# A 65-residue minibinder against an archaeal GH57 N-terminal domain

The target is the N-terminal domain of a glycoside hydrolase family 57 protein from Archaea, possibly one domain of a longer chain. Nothing here has been tested at the bench: structures and binding effects alike are model predictions.

Target sequence: MIYWALLLHAYQPPTQLPGVVRKIVNESYRPLITLYREMPEAKVTWNICGSLTDILYDFGFTDILEGLEDLARNGQIEFTGSAKYHPILPLIPEGEIKRQIELNIKTNKNFFGDAFKPLGFFLPELAYGKRVVKPIAETGALDLRGSPAG

Starting binder sequence: SHRDRYLLIIIDPGEPRVTIIDDDGDIYILDPRRRISHYGPSDEPDEEIIALARLQRRLFFPHRQ

Structure prediction before any mutation:
């Protein structure tokens, strides 16, 4: 028997062209939101970096933000923690790791309110190092009960 | 194998890219040009996981060739 967990990773660089963002919204984010609205049993984990949340708002894609919030409130989407600007966490100072995580929480709570209750943490580029564990735990983005020191 | 398998599937709609991490620690990446990369302790990629990656690509990116 095969069991899998599905995670959608949504990130675009902050300098991304509006036309490229529009294409991705039209071809991917909006159809995915529509699919999950039409399939109430379907559930998924969403990782959205707060920098993309800002971009979506600034470019007028509030329907995407409202869709994600609605799906989170009805239990179809669970958000993850992450860093706001998608840095490679093992390569930056520990204080900056903590700051990036706090900025991500601030931004995504601003747009999603109490629907943003992240469980788990998504590592940008899946880059792991032992030194990231402590600052992630200090922000409350990772439950360390039974977690190895790394 | 008859054992249960546990996978993590990561979809990046912006690329598009599908990444699968299996419970042996192998990593499969189906990149935007549909090339499979396999990394990890296993000597040979699992063809069932490759097929699953391609299926996920078709399901999430039906309009991207």
């Amino acid at each position: 028997m095969i069991y899998w967990a599905l995670l959608l990773h949504a990130y675009q660089p902050p300098t991304q062209l509006p036309g490229v963002v529009r294409k991705i919204v039209n071809e991917s984010y909006r159809p995915l939101i529509t699919l999950y609205r039409e399939m109430p049993e379907a559930k998924v984990t969403w990782n959205i970096c707060g920098s993309l949340t800002d971009i979506l708002y600034d470019f007028g894609f509030t329907d995407i933000l409202e869709g994600l919030e609605d799906l989170a409130r009805n239990g179809q989407i669970e958000f993850t923690g992450s860093a706001k600007y998608h840095p490679i966490l093992p390569l930056i100072p520990e204080g900056e790791i903590k700051r990036q995580i706090e900025l991500n929480i601030k931004t995504n709570k601003n747009f999603f309110g109490d629907a943003f209750k992240p469980l788990g943490f998504f590592l940008p580029e899946l880059a792991y190092g032992k030194r990231v564990v402590k600052p992630i735990a200090e922000t409350g983005a990772l439950d360390l009960r039974g977690s190895p020191a790394g | 194998s008859h054992r249960d398998r546990y996978l993590l599937i990561i979809i990046d709609p912006g690329e598009p890219r599908v990444t699968i991490i299996d419970d042996d620690g192998d990593i499969y990446i189906l990149d935007p040009r549909r090339r499979i990369s396999h990394y990890g302790p296993s000597d040979e990629p699992d063809e069932e996981i490759i097929a699953l990656a391609r299926l996920q690509r078709r399901l999430f990116f039906p309009h991207r060739q």

## The site

The modelled site centers on a target strand running from I2 to H9. The binder's first strand lies alongside it, and the two are joined by backbone hydrogen bonds. Binder L7, I9 and I11 point toward target I2, W4, L6 and L8, where helix residues L52 and F60 also make contact. Binder I10 reaches target L7, F122 and L126. At the edge, binder P13 meets Y29, and binder R64 pairs with E27 while sitting near the similarly charged K23.

Each step below is compared with the parent, meaning the best design so far.

## Step 1: L7M and I11W

This step combines L7M and I11W, both on the binder's first strand. It seems that the L7M/I11W variant binds the target about as strongly as the parent, by prediction, so the parent stays. M7 keeps L7's contacts with I2 and W4. W11 gives up L6 but still covers L8 and adds L32, while R64 loses its salt bridge with E27. One likely reading is that the large, nonpolar tryptophan replaces about as much contact as it loses.

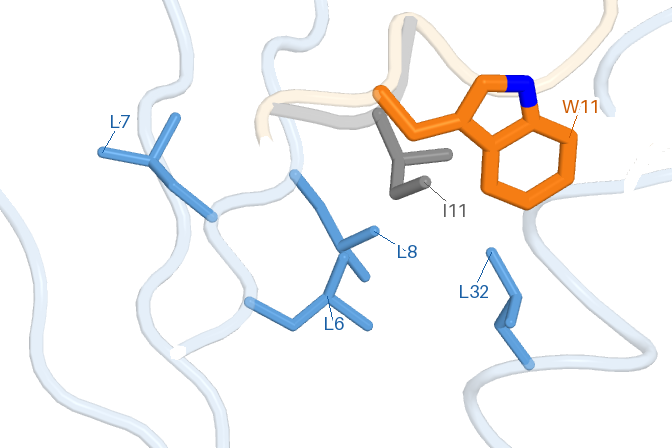
Close-up of I11W near target L6, L7, L8 and L32, with the old side chain in gray, the new one in orange and the target's residues in blue. Each close-up shows one of several predicted models, with close polar atoms joined by dashes; the discussion ignores those that don't recur across predictions.

## Step 2: E15R, L52I and Q56F

Here E15R, in a loop, joins L52I and Q56F on the helix. In this variant, the predicted interaction with the target is strengthened, and it becomes the new parent. E15 had no steady partner, whereas R15 forms a salt bridge with target E125. F56 settles against W4 and L6, which Q56 only grazed, and I52 moves from W4 to I2. The added charge pairing and aromatic contact probably both help, but their shares can't be separated.

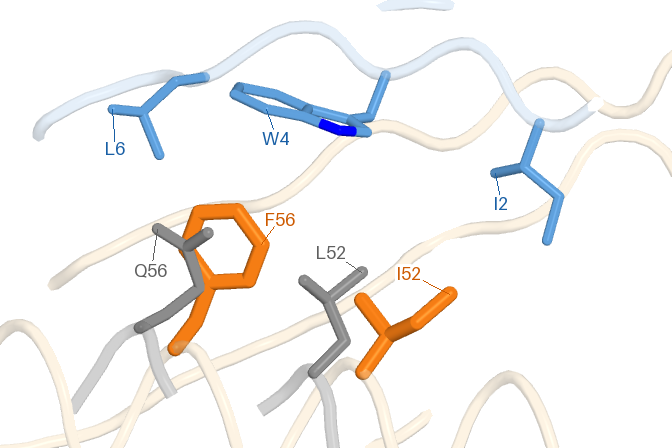
Close-up of Q56F and L52I beside target I2, W4 and L6.

## Step 3: R5K, I21M and F56D

The edits are R5K on the first strand, I21M on the second and F56D on the helix. Predicted binding with this trio worsens, and the parent stays. K5 keeps the backbone bonds to M1 and Y3 and the contact with I2. D56 loses W4 and L6, M21 loses L126, and R15 no longer pairs with E125. A charged aspartate is a poor match for the greasy W4/L6 surface, which may be much of the cost.

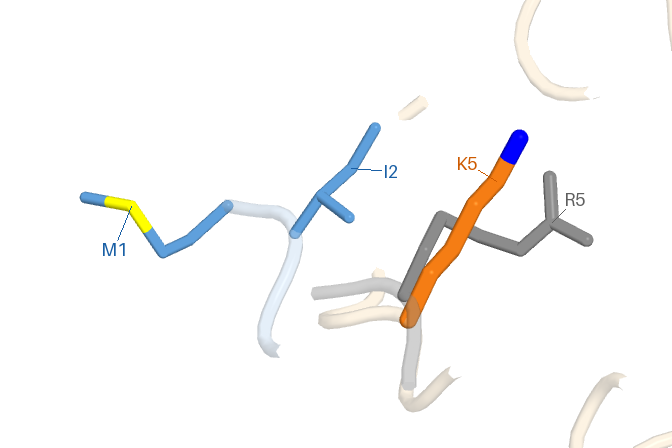
Close-up of R5K beside target M1 and I2.

## Step 4: R5Q, T19I and F56W

This step brings together R5Q, T19I and F56W. Relative to the parent, the trio makes the predicted interaction with the target weaker, so it is not carried forward. Q5 and I19 retain their predecessors' contacts, and W56 still touches W4 and L6. The visible loss is next door, where I52 comes away from I2. Tryptophan's extra bulk may disturb that neighbor, though the grouped edits leave this open.

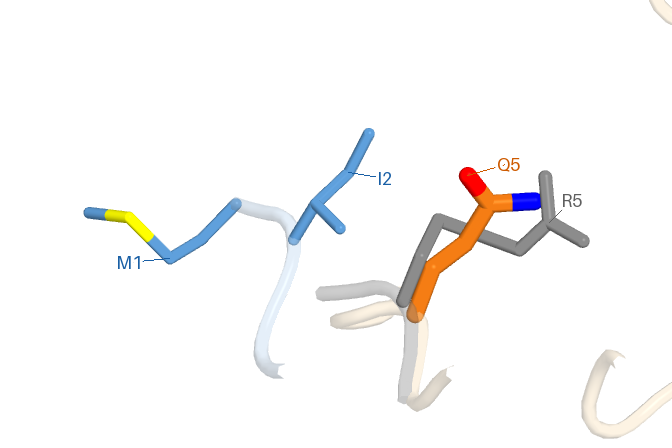
Close-up of R5Q beside target M1 and I2.

## Step 5: P13F

A single edit, P13F, changes the loop just after the first strand. Predicted change in binding: an increase, and P13F joins the parent. P13 touched only S28. F13 reaches L8, S28, Y29 and L32, and its backbone bonds with that of H9. The contact between I21 and L126 is lost. A large aromatic side chain suits this mostly nonpolar corner, which plausibly outweighs that loss.

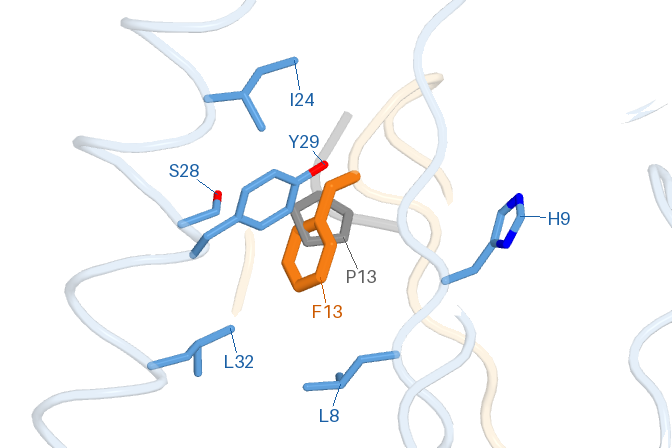
Close-up of P13F among target L8, H9, I24, S28, Y29 and L32.

## Step 6: R64K

R64K swaps one positive side chain for another near the binder's C-terminus. It seems that the R64K variant binds the target about as strongly as the parent, as far as the model can tell, and the parent is unchanged. Neither R64 in this parent nor K64 holds a steady target contact. With charge conserved and no contact at stake, little change is expected.

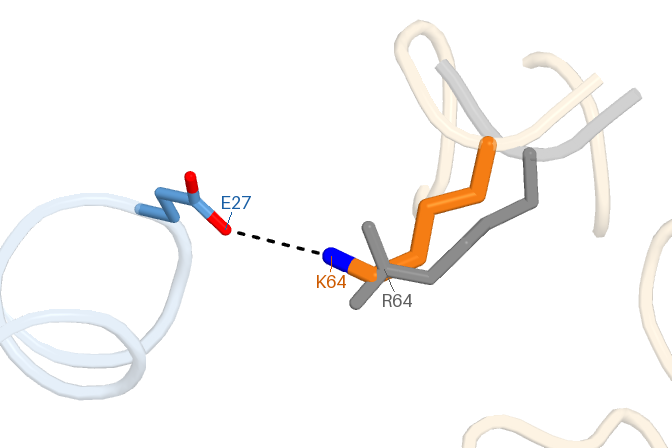
Close-up of R64K near target E27.

## Step 7: D12N and E48R

D12N sits at the end of the first strand and E48R on the helix. In the paired variant, the predicted interaction with the target is weakened, and the parent stays. N12 still rests against H9, and R48 against I2. Elsewhere, the D4 side chain gains a hydrogen bond to the backbone of M1, and R17 replaces R15 as the partner of E125. These contacts don't clearly explain the loss.

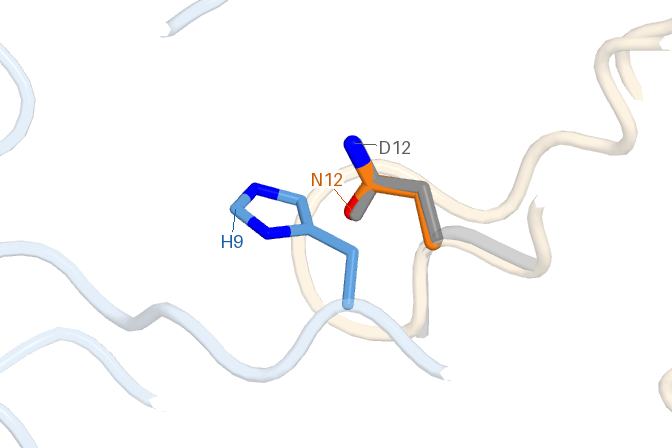
Close-up of D12N beside target H9.

## Step 8: I9W

I9W alters the middle of the first strand, on its own. Predicted binding with I9W worsens by a large margin, and the parent stays. W9 keeps everything I9 had: W4, L6 and the backbone bonds to A5 and L7. Its neighbors fare worse, as I11 leaves L6, F13 loses its backbone bond with H9, and I52 leaves I2. Tryptophan is probably too big for this central spot and pushes the surroundings out of place.

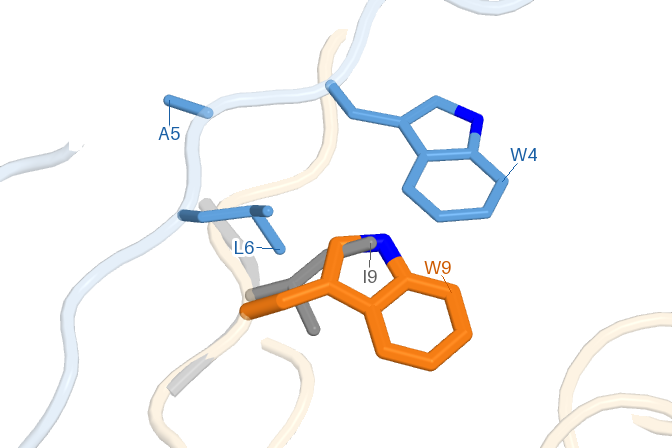
Close-up of I9W beside target W4, A5 and L6.

## Step 9: D4V, G14L and F56L

This step joins D4V and G14L, both in loops, to F56L on the helix. Relative to the parent, the trio makes the predicted interaction with the target much weaker, and it is dropped. V4 still touches Y3, and L14 gains Y11. L56 keeps W4 but loses L6, while I52 shifts onto W4. Leucine's smaller, non-aromatic side chain may cover less here, but that alone need not account for so large a drop.

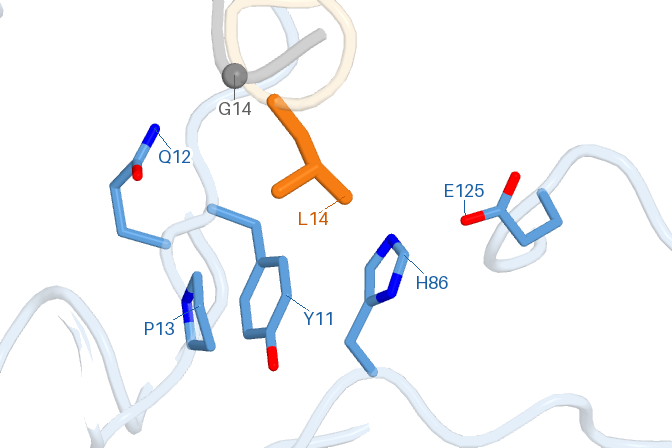
Close-up of G14L near target Y11, Q12, P13, H86 and E125.

## Step 10: D4E and R15A

D4E and R15A both fall in binder loops. Predicted change in binding for the pair: a decrease, so the parent stays. E4 keeps the contact with Y3. A15 has no charge to offer E125, and R17 takes over that salt bridge. Losing R15 is the clearest difference, yet the substitute pairing leaves the cause uncertain.

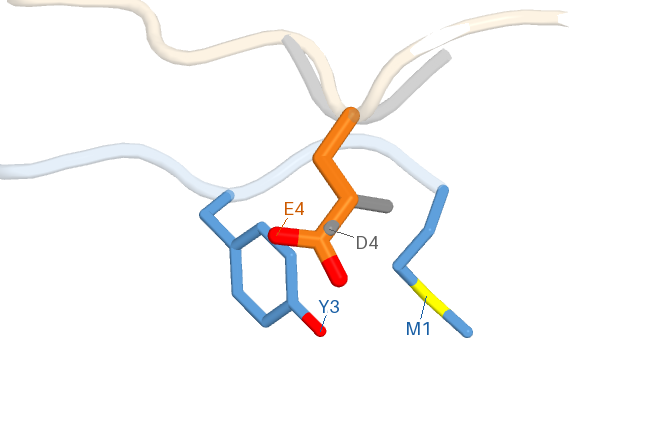
Close-up of D4E beside target M1 and Y3.

## Step 11: F13L and P16H

F13L revisits the loop after the first strand, and P16H sits at the start of the second. It seems, by prediction, that the F13L/P16H variant binds the target more strongly than the parent, and it becomes the new parent. L13 keeps the backbone bond with H9 and the contacts with Y29 and L32, trading L8 and S28 for W46. H16, like P16, has no steady contact. R64 also regains its salt bridge with E27. The smaller, still nonpolar leucine may fit better, though the pair was not split.

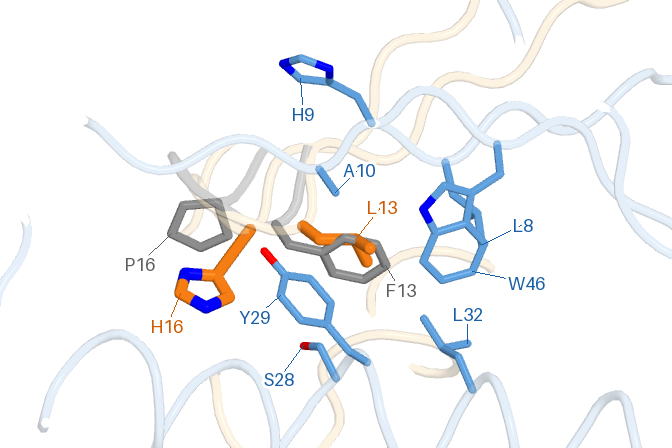
Close-up of F13L and P16H near target L8, H9, A10, S28, Y29, L32 and W46.

## Step 12: L7Y, I11Q and F60K

L7Y and I11Q, on the first strand, are combined with F60K on the helix. In this variant, the predicted interaction with the target is greatly weakened, and the parent stays. Y7 preserves the contacts of L7. Q11 loses L6, and K60 abandons L6, L8 and L32 altogether. Putting polar and charged groups against a greasy surface is the likely problem.

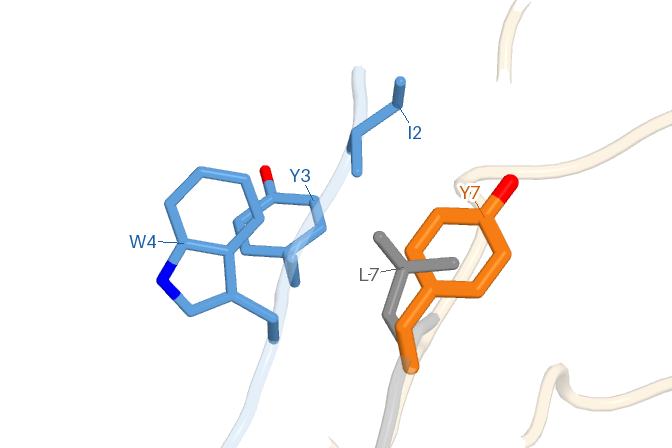
Close-up of L7Y beside target I2, Y3 and W4.

## Step 13: R3S, I11Y and R15H

The edits are R3S, I11Y and R15H. Predicted binding with all three worsens sharply, and the parent stays. S3, like R3, only brushes M1. Y11 keeps its backbone bonds but loses the side-chain contacts with L6 and L8, and H15 loses the salt bridge with E125. Missing nonpolar contact at position 11 is a plausible cause, with the lost charge pair perhaps adding to it.

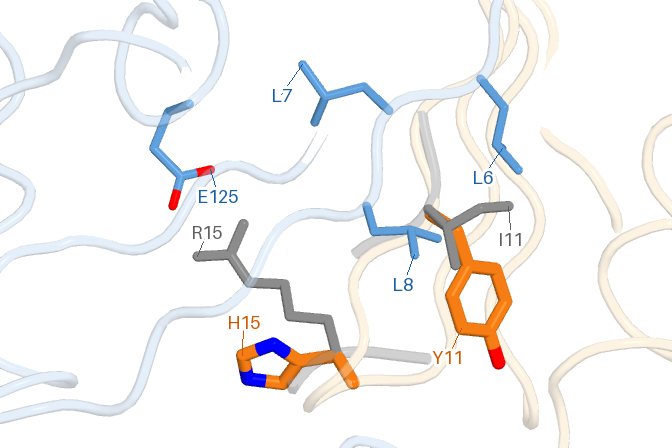
Close-up of I11Y and R15H near target L6, L7, L8 and E125.

## Step 14: R5A, L13I and I52K

This step combines R5A, L13I and I52K. Relative to the parent, the trio makes the predicted interaction with the target much weaker, so it is not kept. A5 no longer reaches I2. I13 holds Y29 and the backbone bond with H9 but swaps L32 and W46 for I24. K52 stays near I2, where a charged side chain is a poor match. Any of these could contribute.

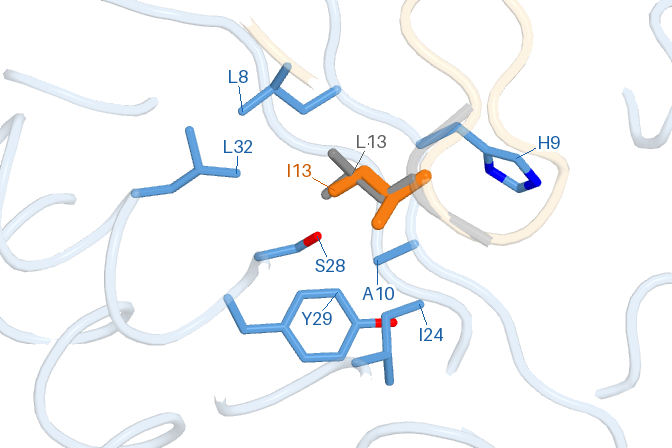
Close-up of L13I among target L8, H9, A10, I24, S28, Y29 and L32.

## Step 15: R3N

R3N changes a loop residue near the binder's N-terminus. Predicted change in binding: none, and the parent stays. Both R3 and N3 make only marginal contact with M1. A side chain this far out probably has little to gain or lose.

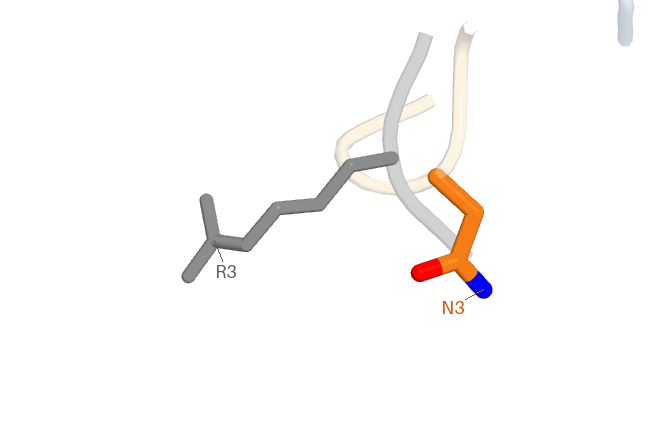
Close-up of R3N, with no target residue close enough to be drawn.

## Step 16: H63N and R64E

H63N and R64E are neighbors near the C-terminus. It seems, by prediction, that the H63N/R64E variant binds the target about as strongly as the parent, which stays in place. H63 had a hydrogen bond to E27 and R64 a salt bridge with it; N63 and E64 have neither. These polar contacts at the edge probably add little overall, and R64 also sat near the like-charged K23.

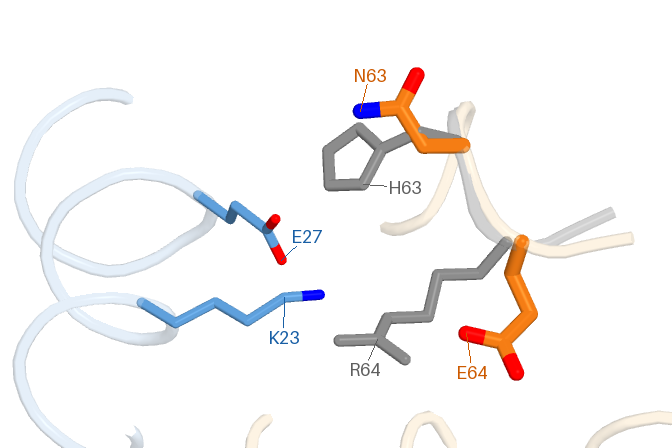
Close-up of R64E and H63N beside target K23 and E27.

## Step 17: L8F and E48K

L8F on the first strand is paired with E48K on the helix. In this variant, the predicted interaction with the target is preserved, and the parent stays. F8 keeps A5 and adds L7, while K48 remains against I2. The extra aromatic contact brings no visible gain, and the contacts don't say why.

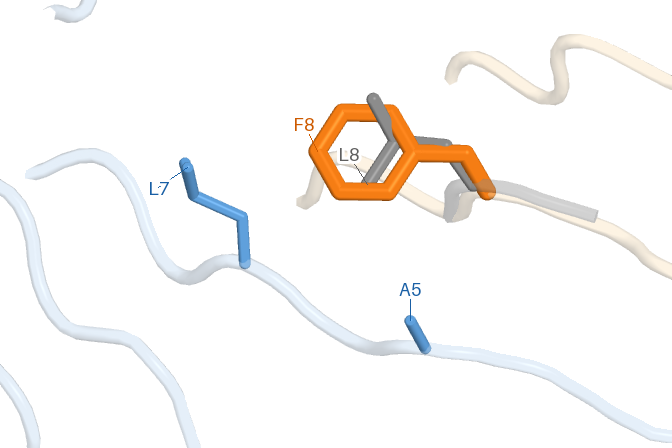
Close-up of L8F beside target A5 and L7.

## Step 18: I11D, D12E and L13R

Three consecutive residues change together: I11D, D12E and L13R. Predicted binding with this trio worsens by a large margin, and the parent stays. The model gives no reliable placement for the variant, so its new contacts can't be read. In the parent, I11 covers L6 and L8, while L13 covers Y29, L32 and W46. Charged D11 and R13 are likely poor replacements there.

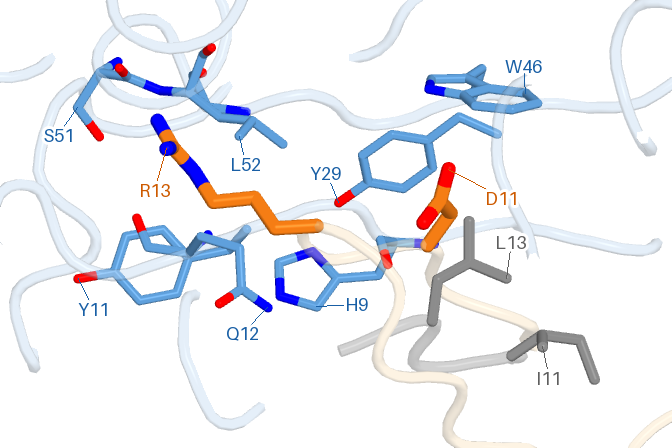
Close-up of I11D and L13R, laid onto the earlier design's pose, near target H9, Y11, Q12, Y29, W46, C49, S51 and L52.

## Step 19: L8R

L8R replaces a nonpolar strand residue with a charged one. Relative to the parent, L8R makes the predicted interaction with the target neither stronger nor weaker, so the parent stays. L8 rests on A5, and R8 has only slight contact with A5 and P148. This side chain probably carries little of the interface.

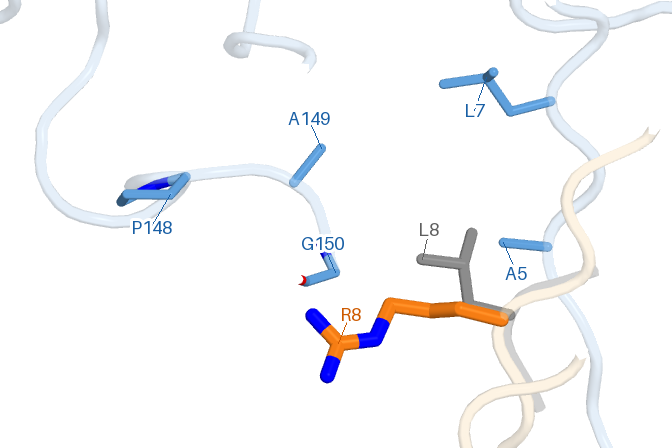
Close-up of L8R near target A5, L7, P148, A149 and G150.

## The final design

The best design is the parent from step 11. It differs from the start by P13L, E15R, P16H, L52I and Q56F, and is predicted to bind far more strongly. The model is confident of its interface.

Final binder sequence: SHRDRYLLIIIDLGRHRVTIIDDDGDIYILDPRRRISHYGPSDEPDEEIIAIARLFRRLFFPHRQ

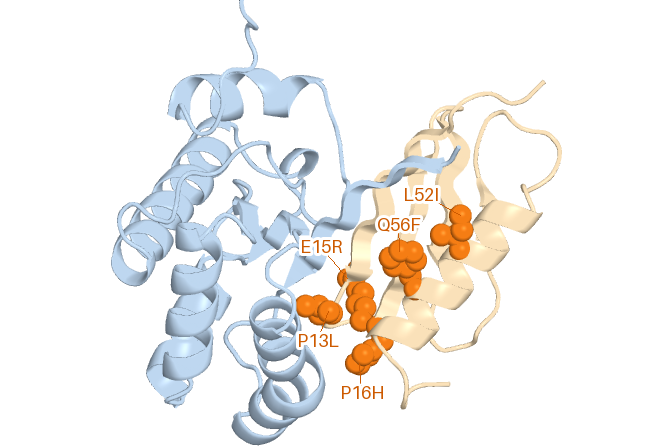
The whole final complex, with the target in pale blue, the binder in pale orange and the side chains that differ from the start as orange spheres.

## What this target wants from a binder

The predictions favor a strand paired with target I2–H9 and a nonpolar face over I2, W4, L6 and L8. Position 9 should stay isoleucine rather than tryptophan, the clearest warning here because that edit was tried alone. Position 11 appears to want a nonpolar side chain: tryptophan was tolerated, while the sets containing glutamine, tyrosine or aspartate all did much worse.

On the helix, phenylalanine at 56 is the best choice seen, since the sets with aspartate, tryptophan or leucine all lost ground. Nonpolar residues at 52 and 60 also look sensible, as lysine at either appeared only in much weaker variants. Because these edits came in groups, their individual effects remain uncertain.

Position 13 rewards nonpolar reach toward Y29 and L32. Phenylalanine helped by itself, and leucine did better still alongside P16H; isoleucine and arginine appeared only in much weaker sets. Arginine at 15, facing E125, is a reasonable choice, but its value was never isolated.

Positions 3, 8 and 64 tolerate change, so they are better places to adjust other properties than to seek affinity. Above all, the predictions advise against placing charge on the greasy center or forcing extra bulk into it.